The target is the BRCT domain of DNA ligase 4 from Yarrowia lipolytica.

Target sequence: RPTSVFKATSFAVLSDMSSPRYMSKAAVENLIKKHGGTVFQTVEGPHTIPVADTRTIKVQALTKRVHGVDVIRPNWLLDCINEEKLVALEPRNL

Starting minibinder sequence: MSDTDPVPYRRRDLSPDTIEIIIDDASARDAVRRRLRRARAEARAAGDPDGLFYFLIEPLESGRGIRVTFWFAPEKAAQVVAVIERLSQ

Predicted complex (target, then binder):
Amino acid sequence: RPTSVFKATSFAVLSDMSSPRYMSKAAVENLIKKHGGTVFQTVEGPHTIPVADTRTIKVQALTKRVHGVDVIRPNWLLDCINEEKLVALEPRNL
Amino acid sequence: MSDTDPVPYRRRDLSPDTIEIIIDDASARDAVRRRLRRARAEARAAGDPDGLFYFLIEPLESGRGIRVTFWFAPEKAAQVVAVIERLSQ
Repeated sequence: RPTSVFKATSFAVLSDMSSPRYMSKAAVENLIKKHGGTVFQTVEGPHTIPVADTRTIKVQALTKRVHGVDVIRPNWLLDCINEEKLVALEPRNL
Repeated sequence: MSDTDPVPYRRRDLSPDTIEIIIDDASARDAVRRRLRRARAEARAAGDPDGLFYFLIEPLESGRGIRVTFWFAPEKAAQVVAVIERLSQ
């Protein structure tokens, strides 16, 4: 019944979700896995999508290391789940 | 199930930004999903980039129904409730 919308997609969750409501980092990771995604604790390479709502130490370290990296807000995950496909990134997801 | 069929539900307001509904009919999943996607698309077209709310649909542990959880900015609660109430017509 859960979709596999994140099949073949890898994520690193670098903060709790604060919007649209609070979910812990672990809960966000479980949501990703429930929908077919793979979760790493760090950005493993260009194929790992960094996800965060706040500027944690991990986010700060990533943005120093990779100039111009897009850190995706967790609301994008909800958009994808709601649409049952990977949707185009919009400014509200960044 | 038709997108226009009434969908009875039980509602629980979990917090100012979260509502849960329970629908005791697992077959309603796809029709409910389509109606909620449509409501979100209409809100985006009307100028709300977040689509009014986000939702997740999960099977009940019993397997005989679904739980739909809505998340929204508290000031949008009346609009979200209107969408929910239209499910039952």

Every structure and outcome here reflects a computed prediction of the interface rather than a laboratory measurement.

What happens when the starting binder receives R40H in helix 1 and E58W in strand 3?

The pair is predicted to be damaging. In the starting design, binder Arg40 forms a salt bridge with target Asp79, and binder Glu58 forms one with target Lys34. The variant has no reliable placement on the target. Losing these charge pairs is a plausible cause, though neither mutation can be blamed individually.

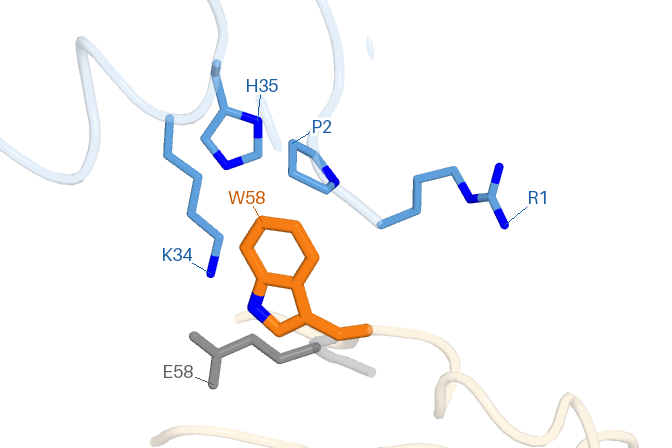
E58W is shown near target Lys34 and His35, with the old side chain gray, the new one orange and target residues blue. Throughout, dashed lines are the polar contacts of just the one model drawn; the text counts only contacts that most of the models share.

How does the starting design respond to R33K and R37A, both in helix 1?

This variant is also predicted to be damaging. Binder Arg33 originally hydrogen-bonds to the backbone of target Asn82 and pairs with target Glu84, while binder Arg37 forms a salt bridge with target Glu83. Lysine keeps the charge with fewer hydrogen-bonding options, and alanine removes it. The new contacts are unknown because the pose is uncertain.

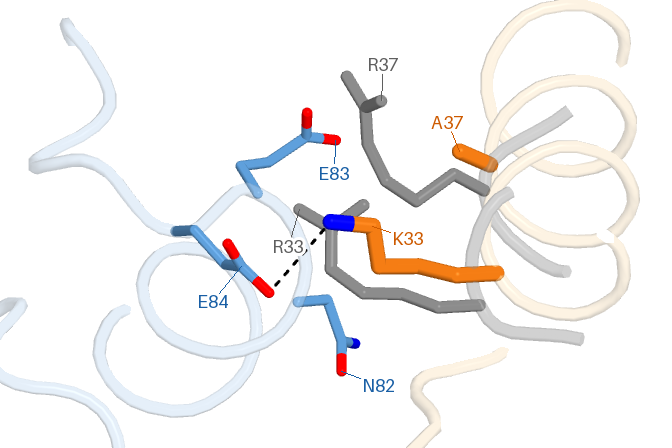
R33K and R37A are shown with target Asn82, Glu83 and Glu84.

What does R37S do on its own?

It is predicted to be damaging. Binder Arg37 lies against target Asn82 and Glu83 and complements the latter's charge, whereas the serine variant cannot be placed with confidence. This single mutation suggests that the position needs length, positive charge or both.

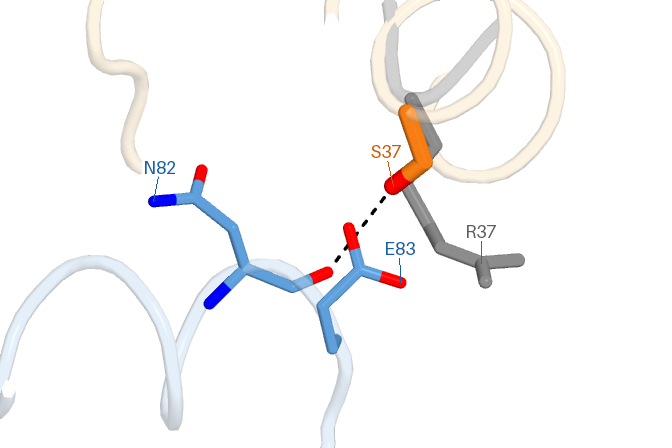
R37S is shown beside target Asn82 and Glu83.

What is the effect of F55L and L56V, neighbors in strand 3?

Together they are predicted to be damaging. Binder Phe55 rests on target Asn82 and hydrogen-bonds to it through its own backbone, while binder Leu56 meets a hydrophobic patch of target Leu31, Leu78 and Ile81. The smaller replacements may fill this surface less well, but there is no dependable pose to confirm it.

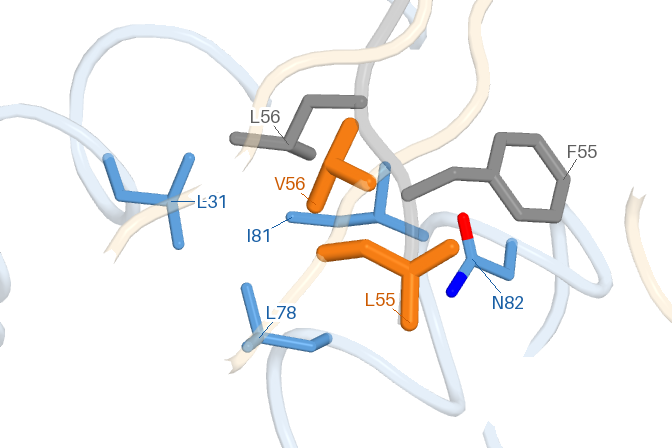
F55L and L56V are shown with target Leu31, Leu78, Ile81 and Asn82.

How does a variant combining R40Y and F55Q fare?

The combination is predicted to be damaging, so the starting design remains the running best. Tyrosine cannot reproduce the salt bridge from binder Arg40 to target Asp79, and glutamine lacks the ring that binder Phe55 offers near target Asn82. Either loss could explain why no clear binding arrangement emerges.

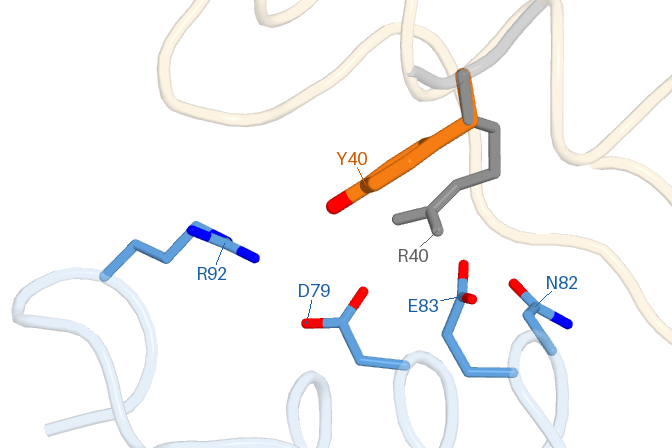
R40Y is shown near target Asp79, Asn82, Glu83 and Arg92, with the variant laid onto the earlier pose.

What follows from making R37K and R44M in helix 1?

This pair is predicted to be highly advantageous, and it becomes the running best. Binder Lys37 keeps the packing and salt bridge with target Glu83. Binder Arg44 had been close to the like-charged target Arg92, while Met44 makes no consistent contact. Relief of repulsion in this pose may help, although the mutations are not tested separately. The binder also shifts: its Arg29 gains hydrogen bonds to the backbone of target Ile81 and Asn82, and its Arg40 loses the bridge to target Asp79.

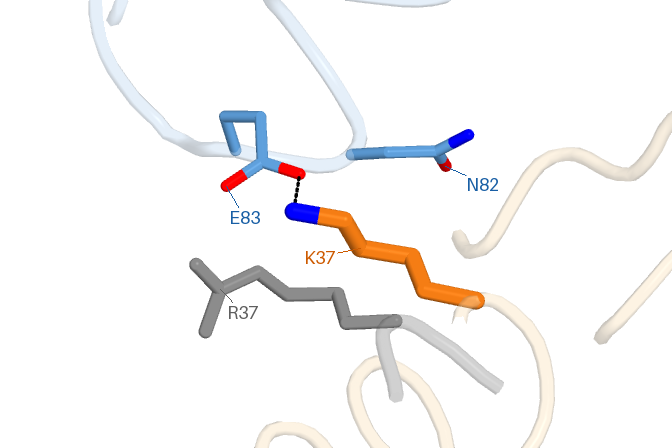
R37K is shown with target Asn82 and Glu83.

What does R33Q do to this running best?

The mutation is predicted to be severely damaging. In the shifted pose, binder Arg33 lies against target Glu83 and forms a salt bridge with it. Glutamine is shorter and neutral, and the variant has no trustworthy pose, suggesting that arginine's charge or reach matters here.

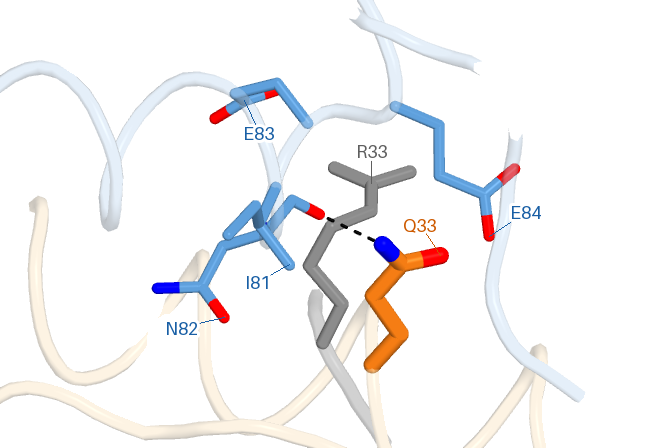
R33Q is shown with target Ile81, Asn82, Glu83 and Glu84.

How does the binder take R29K, earlier in helix 1?

A strongly damaging effect is predicted. Binder Lys29 retains the salt bridge with target Glu84, but loses arginine's packing there and its hydrogen bonds to the backbone of target Ile81 and Asn82. Binder Arg33 also loses its hold on target Glu83. In this setting, charge alone apparently cannot replace arginine's broad, hydrogen-bonding guanidinium group.

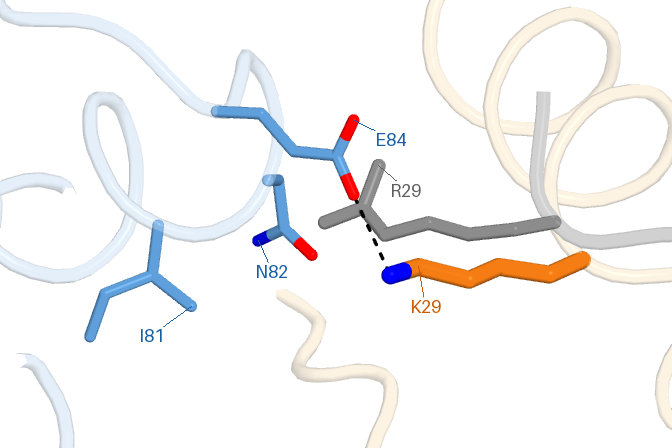
R29K is shown with target Ile81, Asn82 and Glu84.

What happens with F55Y and L56K in strand 3?

They are predicted to be highly damaging, leaving the binder's position unresolved. Binder Leu56 had been touching target Leu78 and Ile81, a nonpolar surface where a charged lysine is likely to fit poorly. The hydroxyl added to binder Phe55, beside target Asn82, may also contribute.

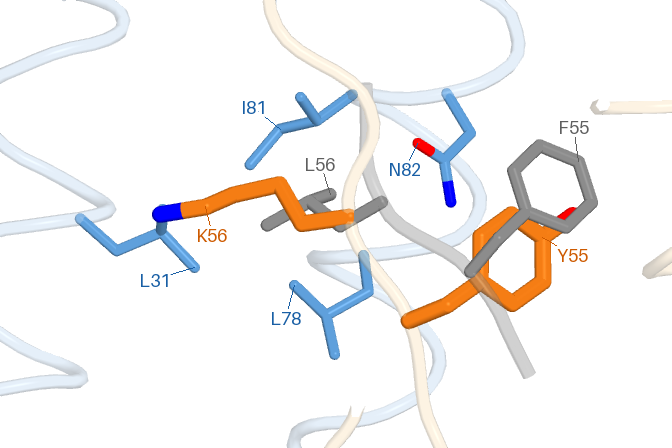
F55Y and L56K are shown with target Leu31, Leu78, Ile81 and Asn82.

What is the result of E58D alone?

It is predicted to be very damaging. Binder Glu58 pairs with target Lys34, and aspartate carries the same charge on a side chain one carbon shorter. The salt bridge may depend on that extra reach, though the variant's pose is too uncertain to show this.

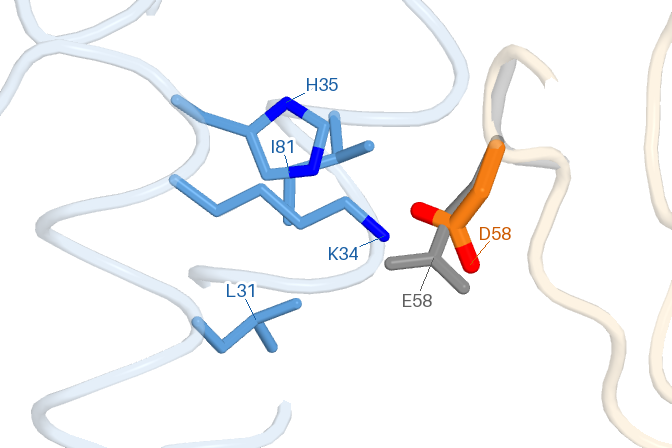
E58D is shown near target Leu31, Lys34, His35 and Ile81, with the variant laid onto the earlier pose.

How do R29S and E58I perform together?

The prediction is again strongly damaging, with no settled pose. Serine lacks the reach and charge that binder Arg29 uses at target Ile81, Asn82 and Glu84, and isoleucine cannot form a salt bridge with target Lys34. Their separate contributions are unknown.

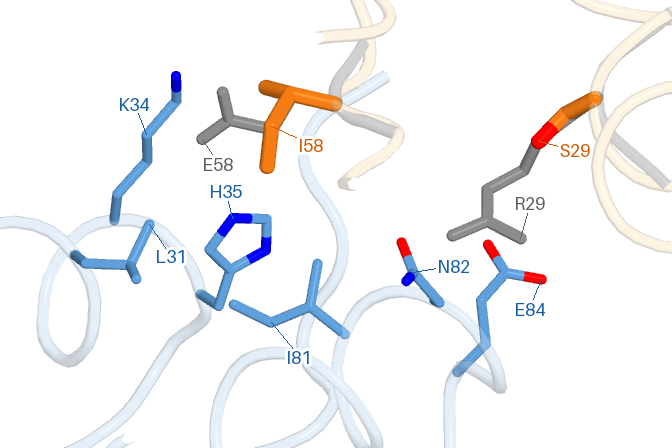
R29S and E58I are shown near target Lys34, Ile81, Asn82 and Glu84, with the variant laid onto the earlier pose.

What does P59F, further along strand 3, change?

The mutation is predicted to be tolerated, with essentially no gain or loss, and is not carried forward. Binder Pro59 touches target Pro2, whereas Phe59 touches target Arg1, and binder Arg33 loses its packing on target Glu83. Trading contacts at the end of the target chain seems to matter little.

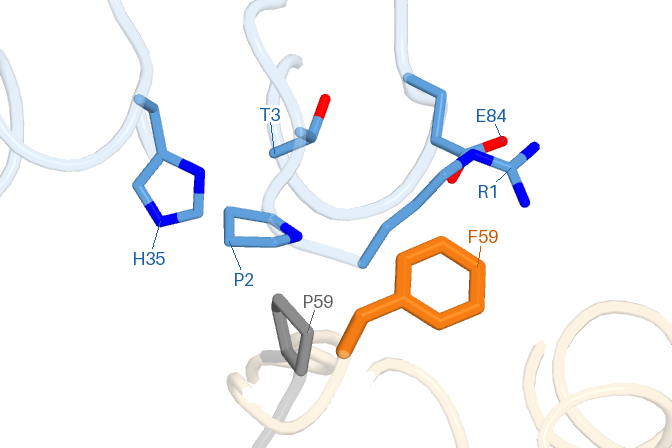
P59F is shown with target Arg1, Pro2, Thr3 and His35.

What comes of pairing R29N with W71M in strand 4?

This variant is predicted to be advantageous, and both mutations enter the running best. Binder Trp71 had rested on target Arg21, while the flexible Met71 settles against target Pro20, Tyr22, Met23 and Leu78. Binder Asn29 holds no stable contact, but the pose shifts and binder Arg40 regains target Asp79. The new packing may outweigh the loss of binder Arg29's interactions, although neither mutation is isolated.

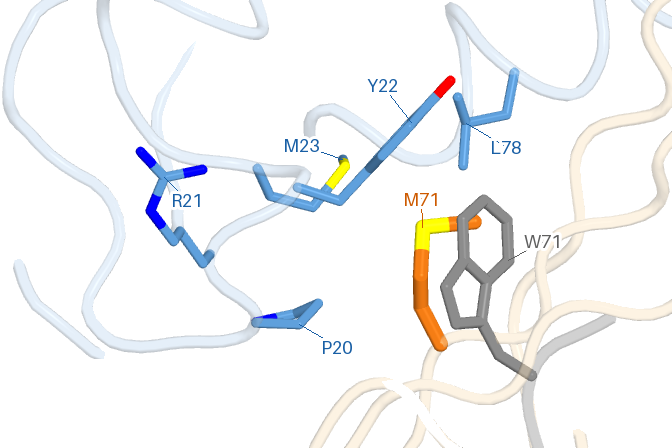
W71M is shown with target Pro20, Arg21, Tyr22, Met23 and Leu78.

How does that design respond to E58Q and M71Y?

The pair is predicted to be severely damaging, and no reliable pose remains. Glutamine removes the charge with which binder Glu58 meets target Lys34. Tyrosine puts a rigid ring where binder Met71 fits around target Pro20 and Leu78. Either could be responsible.

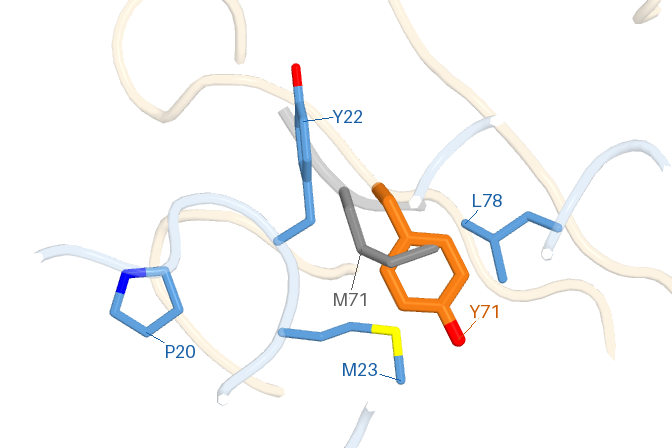
M71Y is shown with target Pro20, Tyr22, Met23 and Leu78.

What happens when R33K is combined with F55Y?

These mutations are predicted to be highly damaging. Binder Lys33 trades arginine's salt bridge with target Glu83 for one with target Glu84 and hydrogen-bonds to the backbone of target Asn82. Binder Tyr55 keeps phenylalanine's contacts. These local changes do not readily explain the outcome, but elsewhere binder Arg40 and Met44 lose their packing on target Arg92, and binder Asp50 loses a salt bridge with target Arg73.

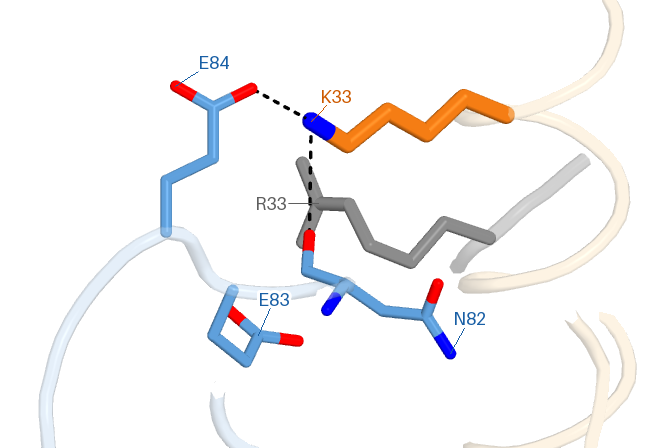
R33K is shown with target Asn82, Glu83 and Glu84.

What is the effect of M44R, which restores the starting residue?

The reversal is predicted to be strongly advantageous and is carried forward. Binder Met44 had come to rest on target Arg92; with another shift in pose, Arg44 forms a salt bridge with target Glu83. Binder Lys37 gains a bridge to target Glu84, and binder Asp17 and Thr18 meet target Arg21, while binder Arg33 loses its bridge to target Glu83. The arginine that once sat near a like charge now finds an opposite one, so its value appears to depend on the pose.

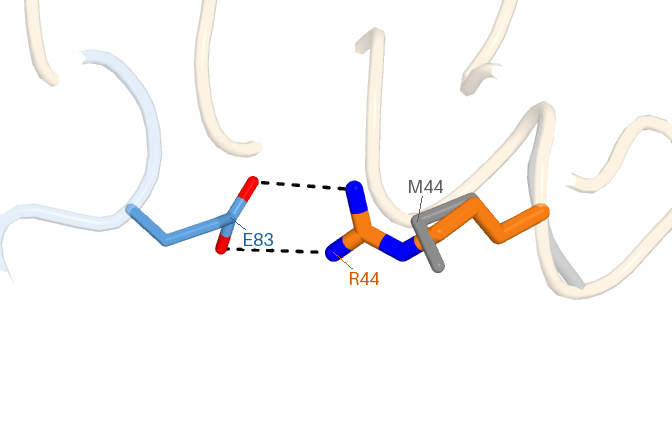
M44R is shown with target Glu83, with the old binder laid onto the new pose.

How does D50E, in a binder loop, turn out?

It is predicted to be very damaging. Binder Asp50 forms a salt bridge with target Arg92, whereas Glu50 merely lies against it. The bridge from binder Lys37 to target Glu84 also disappears, with binder Arg33 taking its place. The longer side chain probably misplaces the charge and disturbs the wider fit.

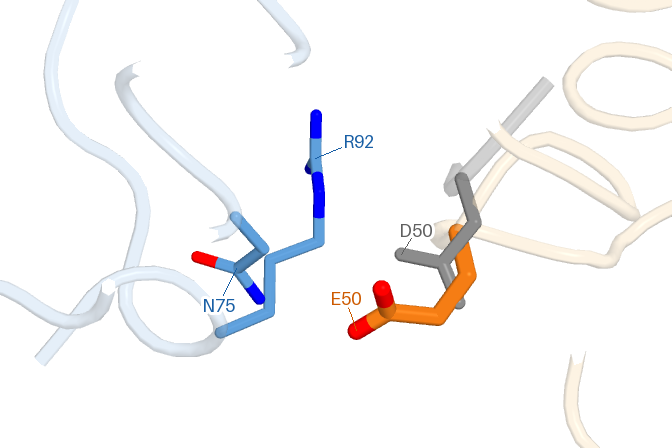
D50E is shown with target Asn75 and Arg92.

What does R33Y do to the running best?

A damaging effect is predicted. Binder Arg33 now only grazes target Arg1 and Glu84, while Tyr33 sits against both and hydrogen-bonds to the backbone of target Ile81. Binder Asp30 and Ile57 also gain interactions with target Arg1. These added contacts leave the decline unexplained.

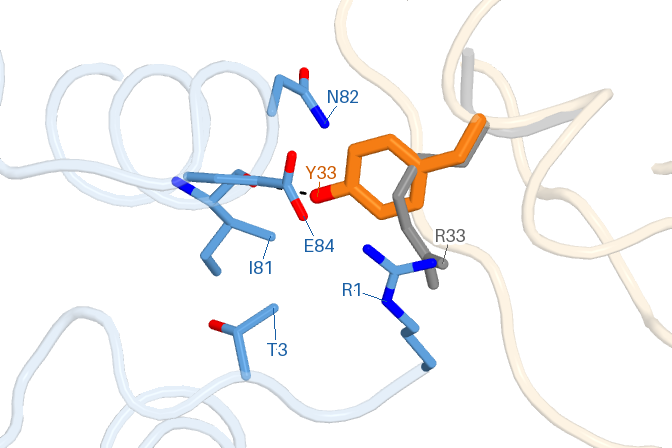
R33Y is shown with target Arg1, Ile81, Asn82 and Glu84.

The best design overall is the one produced by M44R. It differs from the start by R29N, R37K and W71M, and its predicted interface is confident and much improved.

Final sequence: MSDTDPVPYRRRDLSPDTIEIIIDDASANDAVRRRLKRARAEARAAGDPDGLFYFLIEPLESGRGIRVTFMFAPEKAAQVVAVIERLSQ

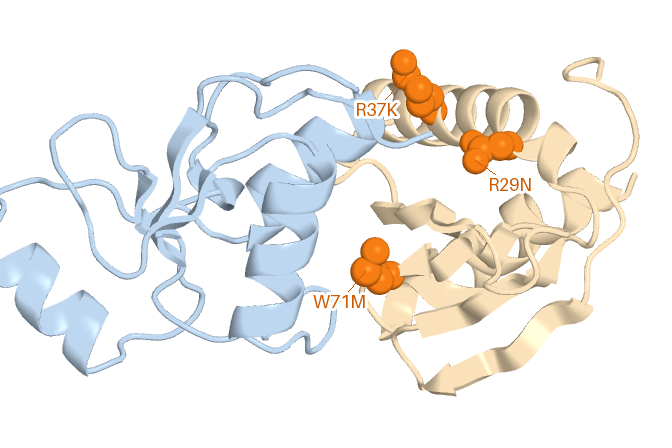
The whole final complex is shown with the target pale blue, the binder pale orange and side chains that differ from the start as orange spheres.

For this target, the predictions favor long, positive side chains on binder helix 1, where Lys37, Arg40 and Arg44 face the acidic patch of target Asp79, Glu83 and Glu84. In the following loop, they favor the short binder Asp50 opposite target Arg92.

On the strands, they favor well-fitted hydrophobic and aromatic groups. Binder Leu56 covers target Leu31, Leu78 and Ile81, binder Tyr54 and the flexible Met71 meet target Pro20 and Leu78, and binder Phe55 combines packing with a backbone hydrogen bond at target Asn82. Binder Asp17 and Thr18 add contact with target Arg21.

The predictions argue against a small neutral residue at binder position 37 and, on evidence from paired mutations only, a smaller or charged one at 56. They also favor keeping binder Arg33 and Glu58, although neither is a main contact in the final pose. Above all, they caution against treating like-charged residues as interchangeable, since reach and shape appear to matter as well as charge.